# Nanobody swaps against ribosomal-protein-alanine acetyltransferase

Target, ribosomal-protein-alanine acetyltransferase from Methanosarcinaceae: MIRKAKFSDLKEILEIERMSFPNPWPEGIFYSFTGHPGFVVYQTEKNITGYLIIFVVNSYAHLANIAVHPHHRRQGIGSVLIRWSIEYAARRGLKAIFLEVRENSTQVQEFYRRYGFSVRGRIRNYYPDDNALVMERKVNNK

Starting nanobody (numbered sequentially, not by an antibody scheme): EVQLVESGGGVVQPGGSLRLSCVASRIDVGLVSMAWYRQTPGNQRDWLATIKIFGGTRYADSVKGRFTVSRDNAKNTVYLQMNSLRPEDTALYYCRDEYFGYWGQGTLVTVSS

Predicted complex (target, then binder):
Amino acid sequence: MIRKAKFSDLKEILEIERMSFPNPWPEGIFYSFTGHPGFVVYQTEKNITGYLIIFVVNSYAHLANIAVHPHHRRQGIGSVLIRWSIEYAARRGLKAIFLEVRENSTQVQEFYRRYGFSVRGRIRNYYPDDNALVMERKVNNK
Amino acid sequence: EVQLVESGGGVVQPGGSLRLSCVASRIDVGLVSMAWYRQTPGNQRDWLATIKIFGGTRYADSVKGRFTVSRDNAKNTVYLQMNSLRPEDTALYYCRDEYFGYWGQGTLVTVSS
């Protein structure tokens, strides 16, 4: 289930990060977010199988990192994580969630479109070999 | 409303240096991707450099090795250090918040002998 990340989770989180991204975030960033209400894990029995980092920028939520363990994909974990991020933004009265995705990663873009995100902008040369699309989903406030 | 205010432009000889500043208000430069662009009359704004929220930097080939982007979170300011300036660097220079798309008013740099 979903809970806040703690320091004892970081070894498993960093393993997933390295398996998931060609340019993984530095370890120190994960340490700096530990304890933050927007740094959560998905725990399956005794294993960490997914995580995300989301935080507030002005009136928006920035979903800055999200990953599912490669061996646990297609089990709905990504869907649970993305829905949790939407609730995070709604609970805080935020206008929208935004994120960056590689322009050349069309399958990842299609995943986010399924959850109501659409392209809002483009950042040239954001990645060493690609642009980023900025995708946004508006949030219904309670 | 977010405001970005550039300063530090001026007239400089070829081979000279300038440091541009972009002071932000109502947005934290440490929490957004910030970039520098430049524009000559009749042309689109050209991307020059980006500094990401966790400190990574990217540069256009035309300025790589000569220009350095940095930021000071305590002053909420982004800098562009420009060295080895050439006449073709003459332009209006802008900073931009890449997440929300806010632009500054620009600061003019003139490189002439």

All structures and effects on binding are computed estimates, untested by experiment.

## Y99L

Y99L in CDR3 versus the starting design, our first template: predicted binding advantage to the variant. Leucine keeps the packing against target H62 and F98 but gives up contact with E100 and I123 and hydrogen bonds to E100, Y126 and R120. Binder L31 gains a backbone hydrogen bond to target H62, and binder W47 reaches target R124, so the smaller side chain may let the nanobody settle better. This variant becomes the template.

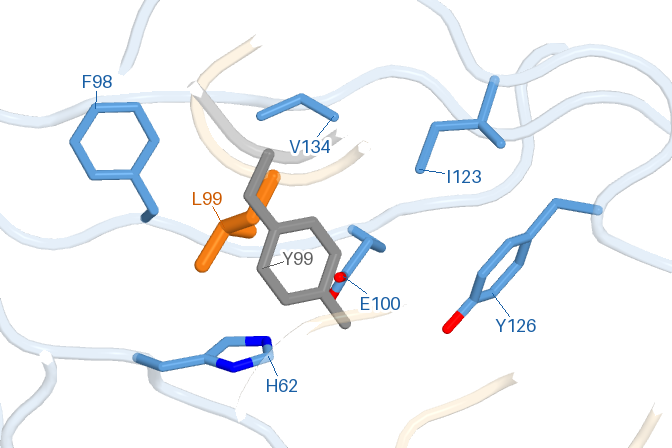
Y99L beside target H62, F98, E100 and Y126, with the old side chain gray, the new one orange and target residues blue. Only one of the repeated predictions is pictured each time, with dashes for its possible hydrogen bonds; the description keeps to bonds found in a majority of the models.

## F100W

The modeled complex suggests that F100W in CDR3 greatly loosens binding relative to the template. Tryptophan meets the same target strand residues as phenylalanine: V57, Y60 and F98. The contacts do not explain the loss, though the larger ring may fit poorly. F100 stays.

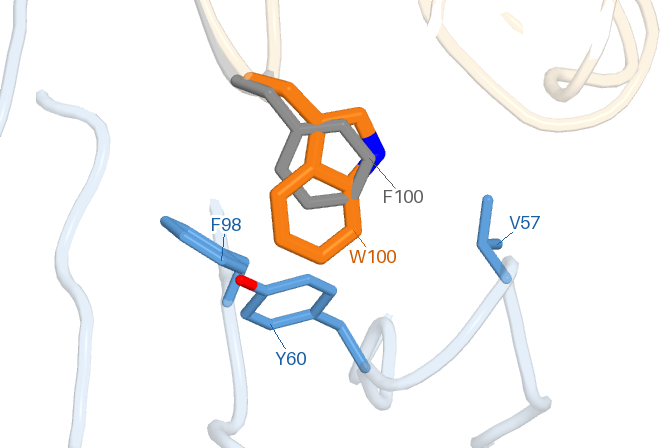
F100W beside target V57, Y60 and F98.

## D28S and F54L

The variant with D28S and F54L shows a large loss in predicted affinity. CDR1 position 28 has no lasting target contact with either side chain. In CDR2, leucine keeps target W25 and I29 but no longer reaches F33. This variant cannot separate the two effects, and neither swap is kept.

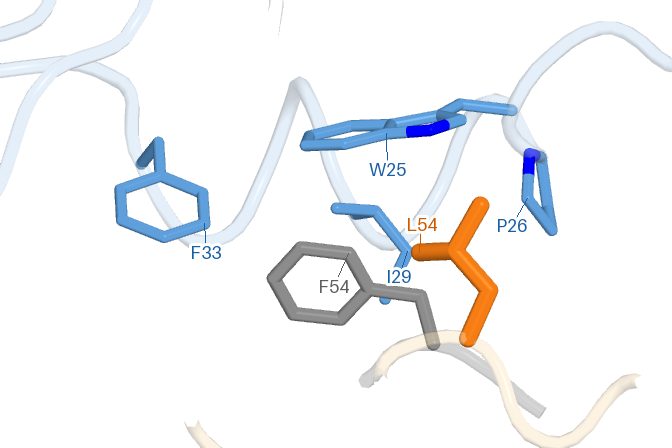
F54L beside target W25, I29 and F33.

## I53M

I53M in CDR2 versus the template is a tie in predicted binding. Like isoleucine, methionine lies against target W25 and H62, and its longer chain also reaches F55. Binder L99 picks up target E100. The extra contacts bring no clear benefit, so the template is unchanged.

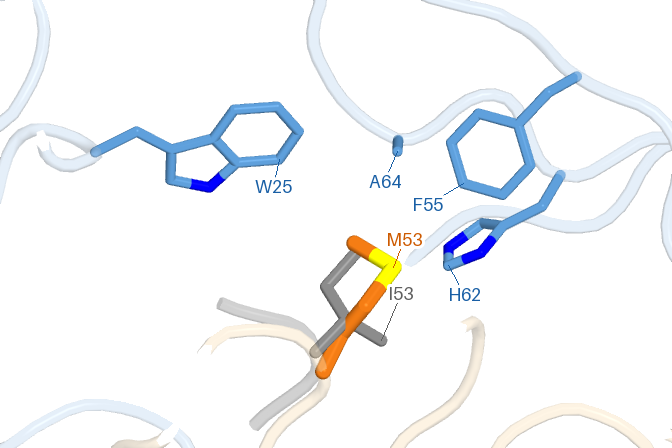
I53M beside target W25, F55 and H62.

## I53M and G56E

Modeling suggests that I53M with G56E, both in CDR2, tightens binding. M53 trades target H62 for F55, while E56 grazes target loop residue N23, where glycine had no steady contact. Binder L99 gains target E100, and binder R58 loses its hydrogen bond to the target P128 backbone. Since I53M alone ties, the gain probably comes from G56E or the pairing. Both swaps enter the template.

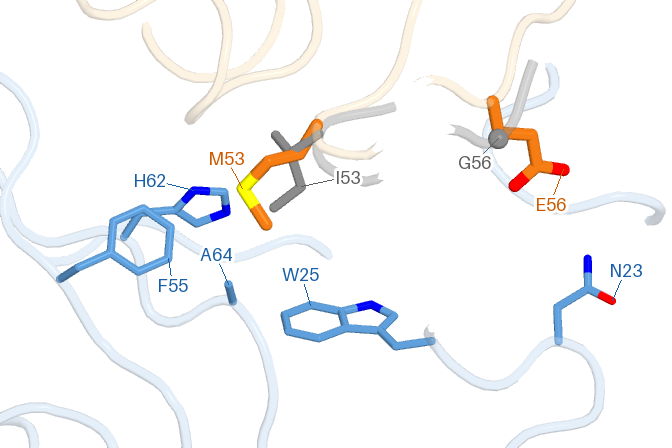
I53M and G56E beside target N23, W25, F55 and H62.

## L99F

L99F in CDR3 brings a large drop in predicted affinity. Phenylalanine still touches target H62 and F98 but loses leucine's contact with E100. As tyrosine also fares worse than leucine, this site seems to suit a compact aliphatic side chain better than a ring. L99 stays.

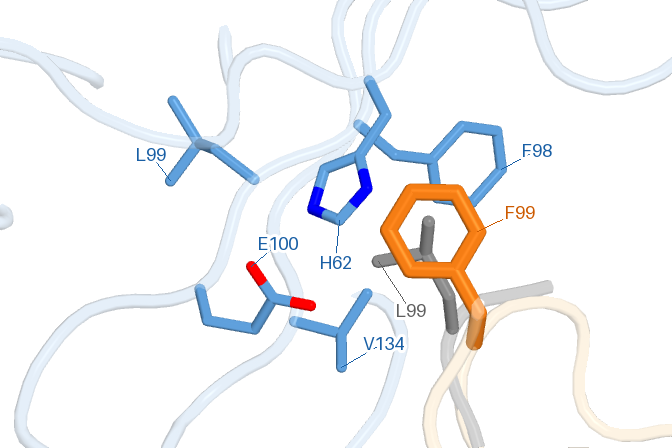
L99F beside target H62, F98 and E100.

## S33R

S33R in CDR1 versus the template: a large predicted binding advantage to the template. Serine only brushes target Y126, and with arginine the complex cannot be modeled reliably. There may be no room for a long, charged side chain, but no trustworthy contacts are available to confirm that. S33 stays.

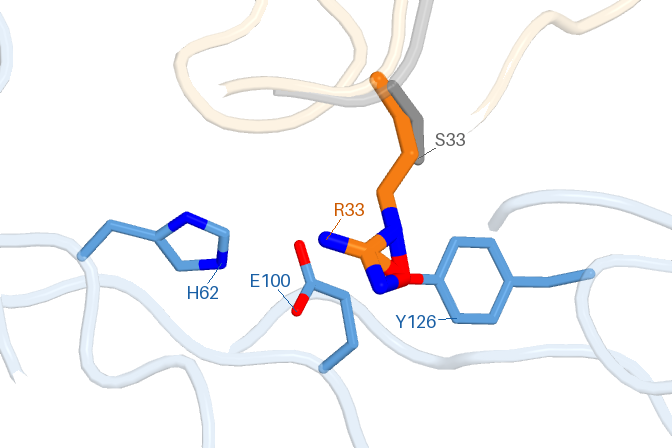
S33R near target H62, E100 and Y126.

## L31M and F100L

The model suggests that L31M with F100L leaves binding about the same. In CDR1, M31 exchanges target V57 for F33, keeping F55 and the backbone hydrogen bond to H62. In CDR3, L100 holds target Y60 and F98 but releases V57, which binder I27 and V32 now cover. Binder E56 gains a hydrogen bond to target N23, and binder L99 loses target E100. These changes may offset each other, and the template stands.

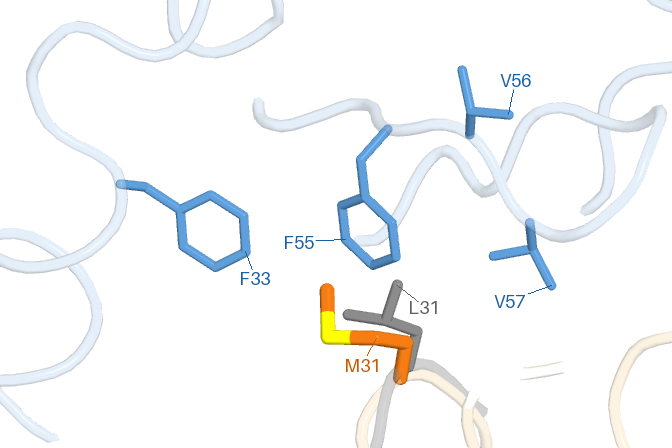
L31M beside target F33, F55 and V57.

## F54L and F100L

The variant with F54L and F100L gains predicted affinity. L54 in CDR2 keeps target W25 and I29 without F33, and L100 in CDR3 keeps Y60 and F98 without V57. Binder I27 and V32 again close in on target V57, while binder L99 loses target E100.

Smaller side chains may allow a closer fit, though neither swap is tested alone. F54L is evidently tolerated here, so its earlier setback may reflect D28S or the different template. Both leucines are carried forward.

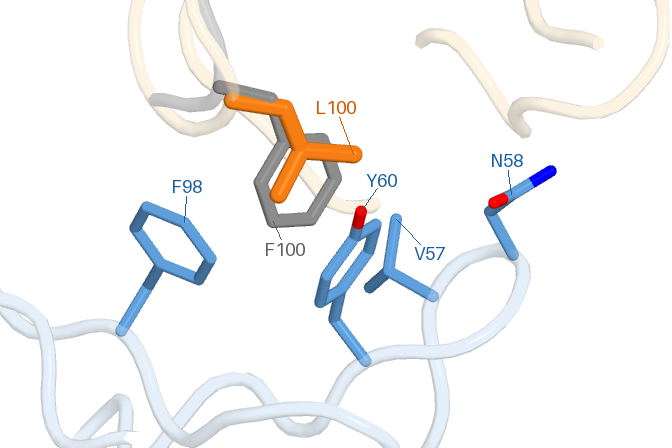
F100L beside target V57, Y60 and F98.

## E98W

E98W in CDR3 versus the template: predicted binding strongly favors the template. Tryptophan retains glutamate's contact with target I123 and adds Y126, but framework W47 of the binder loses target R124. The bulky ring may push this target loop away, or the lost charge may matter. E98 stays.

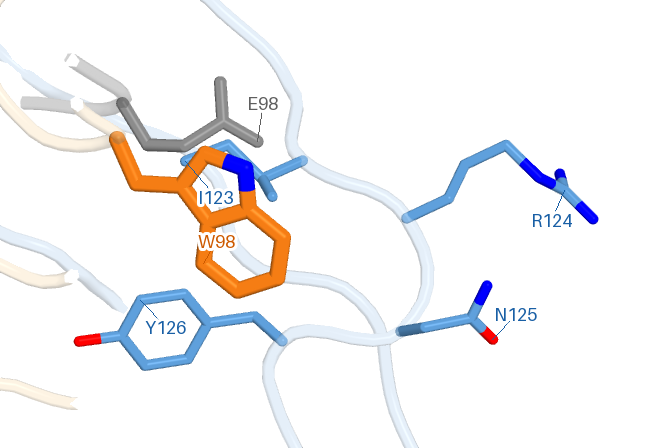
E98W beside target I123, R124 and Y126.

## I27P

The modeled complex suggests that I27P in CDR1 weakens binding. Proline still touches target V57, but binder V2 and R26 both lose target N58, and binder R58 loses its hydrogen bond to the target Y126 backbone. Proline's rigid backbone plausibly reshapes CDR1 and shifts the nanobody. I27 stays.

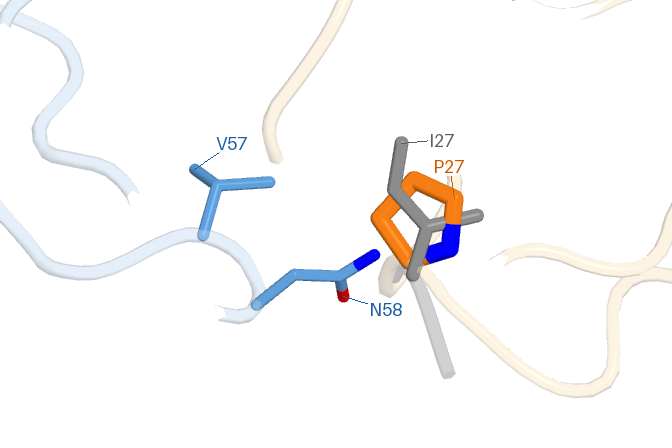
I27P beside target V57 and N58.

## R26Q

R26Q in CDR1 gives parity in predicted affinity. Both residues hydrogen-bond to target N58 through their backbone, which probably explains why removing the charge matters little. The template keeps R26.

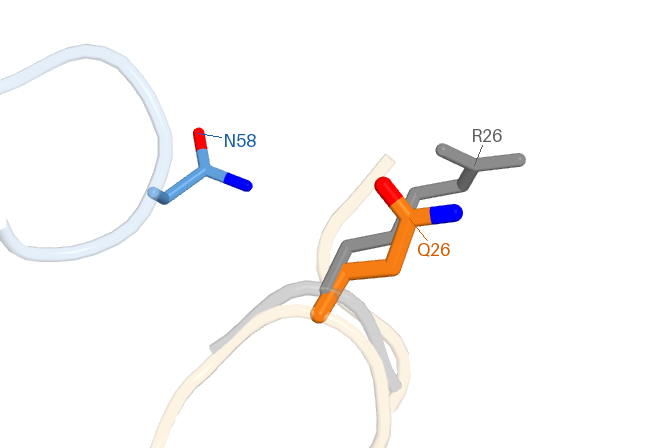
R26Q beside target N58.

## R58P

R58P in CDR2 versus the template comes out even in predicted binding. Proline still rests against target N125 but cannot make arginine's hydrogen bonds to the backbone of N125 and Y126. Those bonds may be worth little, or proline's rigidity may compensate. The swap is not adopted.

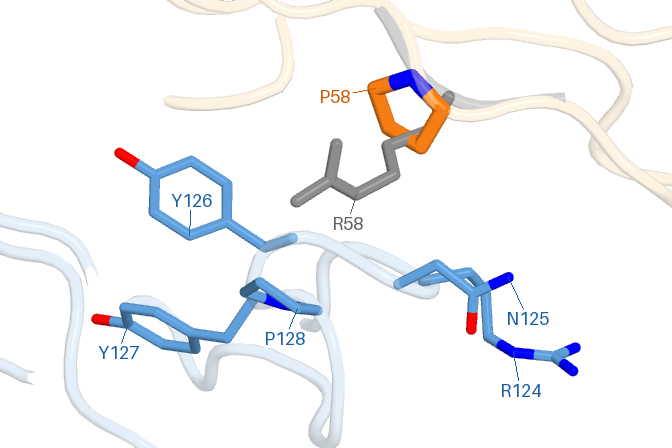
R58P beside target N125 and Y126.

## R26H

Modeling suggests that R26H in CDR1 makes no real difference to binding. Histidine preserves the backbone hydrogen bond to target N58, as glutamine does, again pointing to a minor role for the side chain. The template is unchanged.

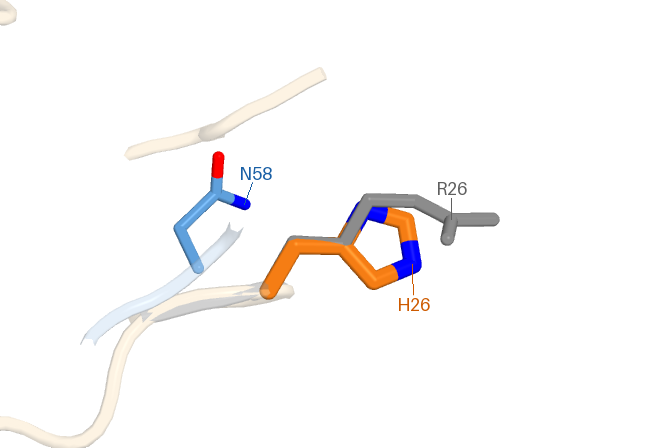
R26H beside target N58.

## K52I and R58W

The variant with K52I and R58W, both in CDR2, loses predicted affinity heavily. In the template, K52 lies against target Y126 and hydrogen-bonds to its backbone, while R58 bonds to the backbone of N125 and Y126. Neither new side chain can be placed, because the variant's pose is too uncertain. Since R58P is tolerated, the loss of lysine or the bulk of tryptophan is a likelier cause than the loss of arginine. Neither swap is kept.

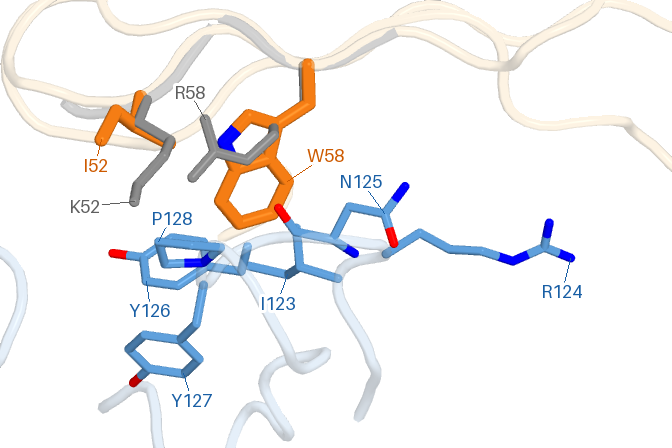
K52I and R58W near target N125, Y126 and P128, with the variant laid onto the template's pose.

## I27W and L99M

I27W with L99M versus the template: predicted binding advantage to the template. W27 in CDR1 touches target V57 just as isoleucine does. M99 in CDR3 keeps target H62 and F98 and adds V57. The contacts do not explain the loss, and it cannot be assigned to either swap. Both are dropped.

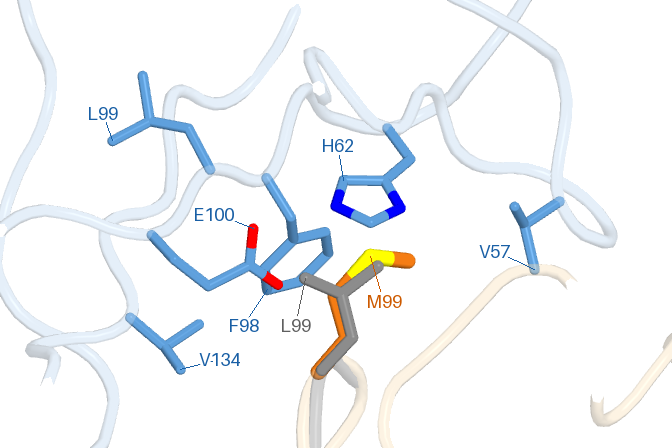
L99M beside target V57, H62 and F98.

## Final design

The best design overall carries I53M, F54L, G56E, Y99L and F100L. Its interface is modeled with confidence, and it is predicted to bind far better than the starting nanobody.

Final sequence: EVQLVESGGGVVQPGGSLRLSCVASRIDVGLVSMAWYRQTPGNQRDWLATIKMLGETRYADSVKGRFTVSRDNAKNTVYLQMNSLRPEDTALYYCRDELLGYWGQGTLVTVSS

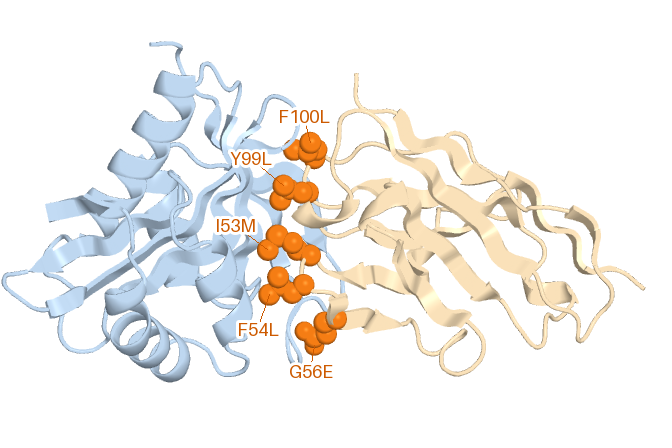
The final complex, with the target pale blue, the binder pale orange and the side chains that differ from the start as orange spheres.

## What this target wants

The predictions favor medium-sized aliphatic side chains over the target's strands. Binder L99 and L100 cover target H62, F98 and Y60, while binder I27, L31 and V32 gather around target V57, with L31 also meeting F55 and H62. Nearby, binder M53 and L54 share target W25 and reach F55 and I29, respectively.

At the target's loops, the predictions favor keeping polar partners. Binder E56 hydrogen-bonds to target N23 in the final model, and binder K52 to the Y126 backbone, with binder E98 and W47 flanking target I123 to N125. Binder position 26 works through its backbone and accepts arginine, glutamine or histidine, while position 58 accepts arginine or proline.

The predictions disfavor tryptophan at binder positions 98 and 100, aromatic rings at 99, arginine at 33 and proline at 27. The pairs D28S with F54L, K52I with R58W, and I27W with L99M also fare poorly, without a proven culprit. Across these variants, a close fit appears to matter more than added bulk or extra contacts.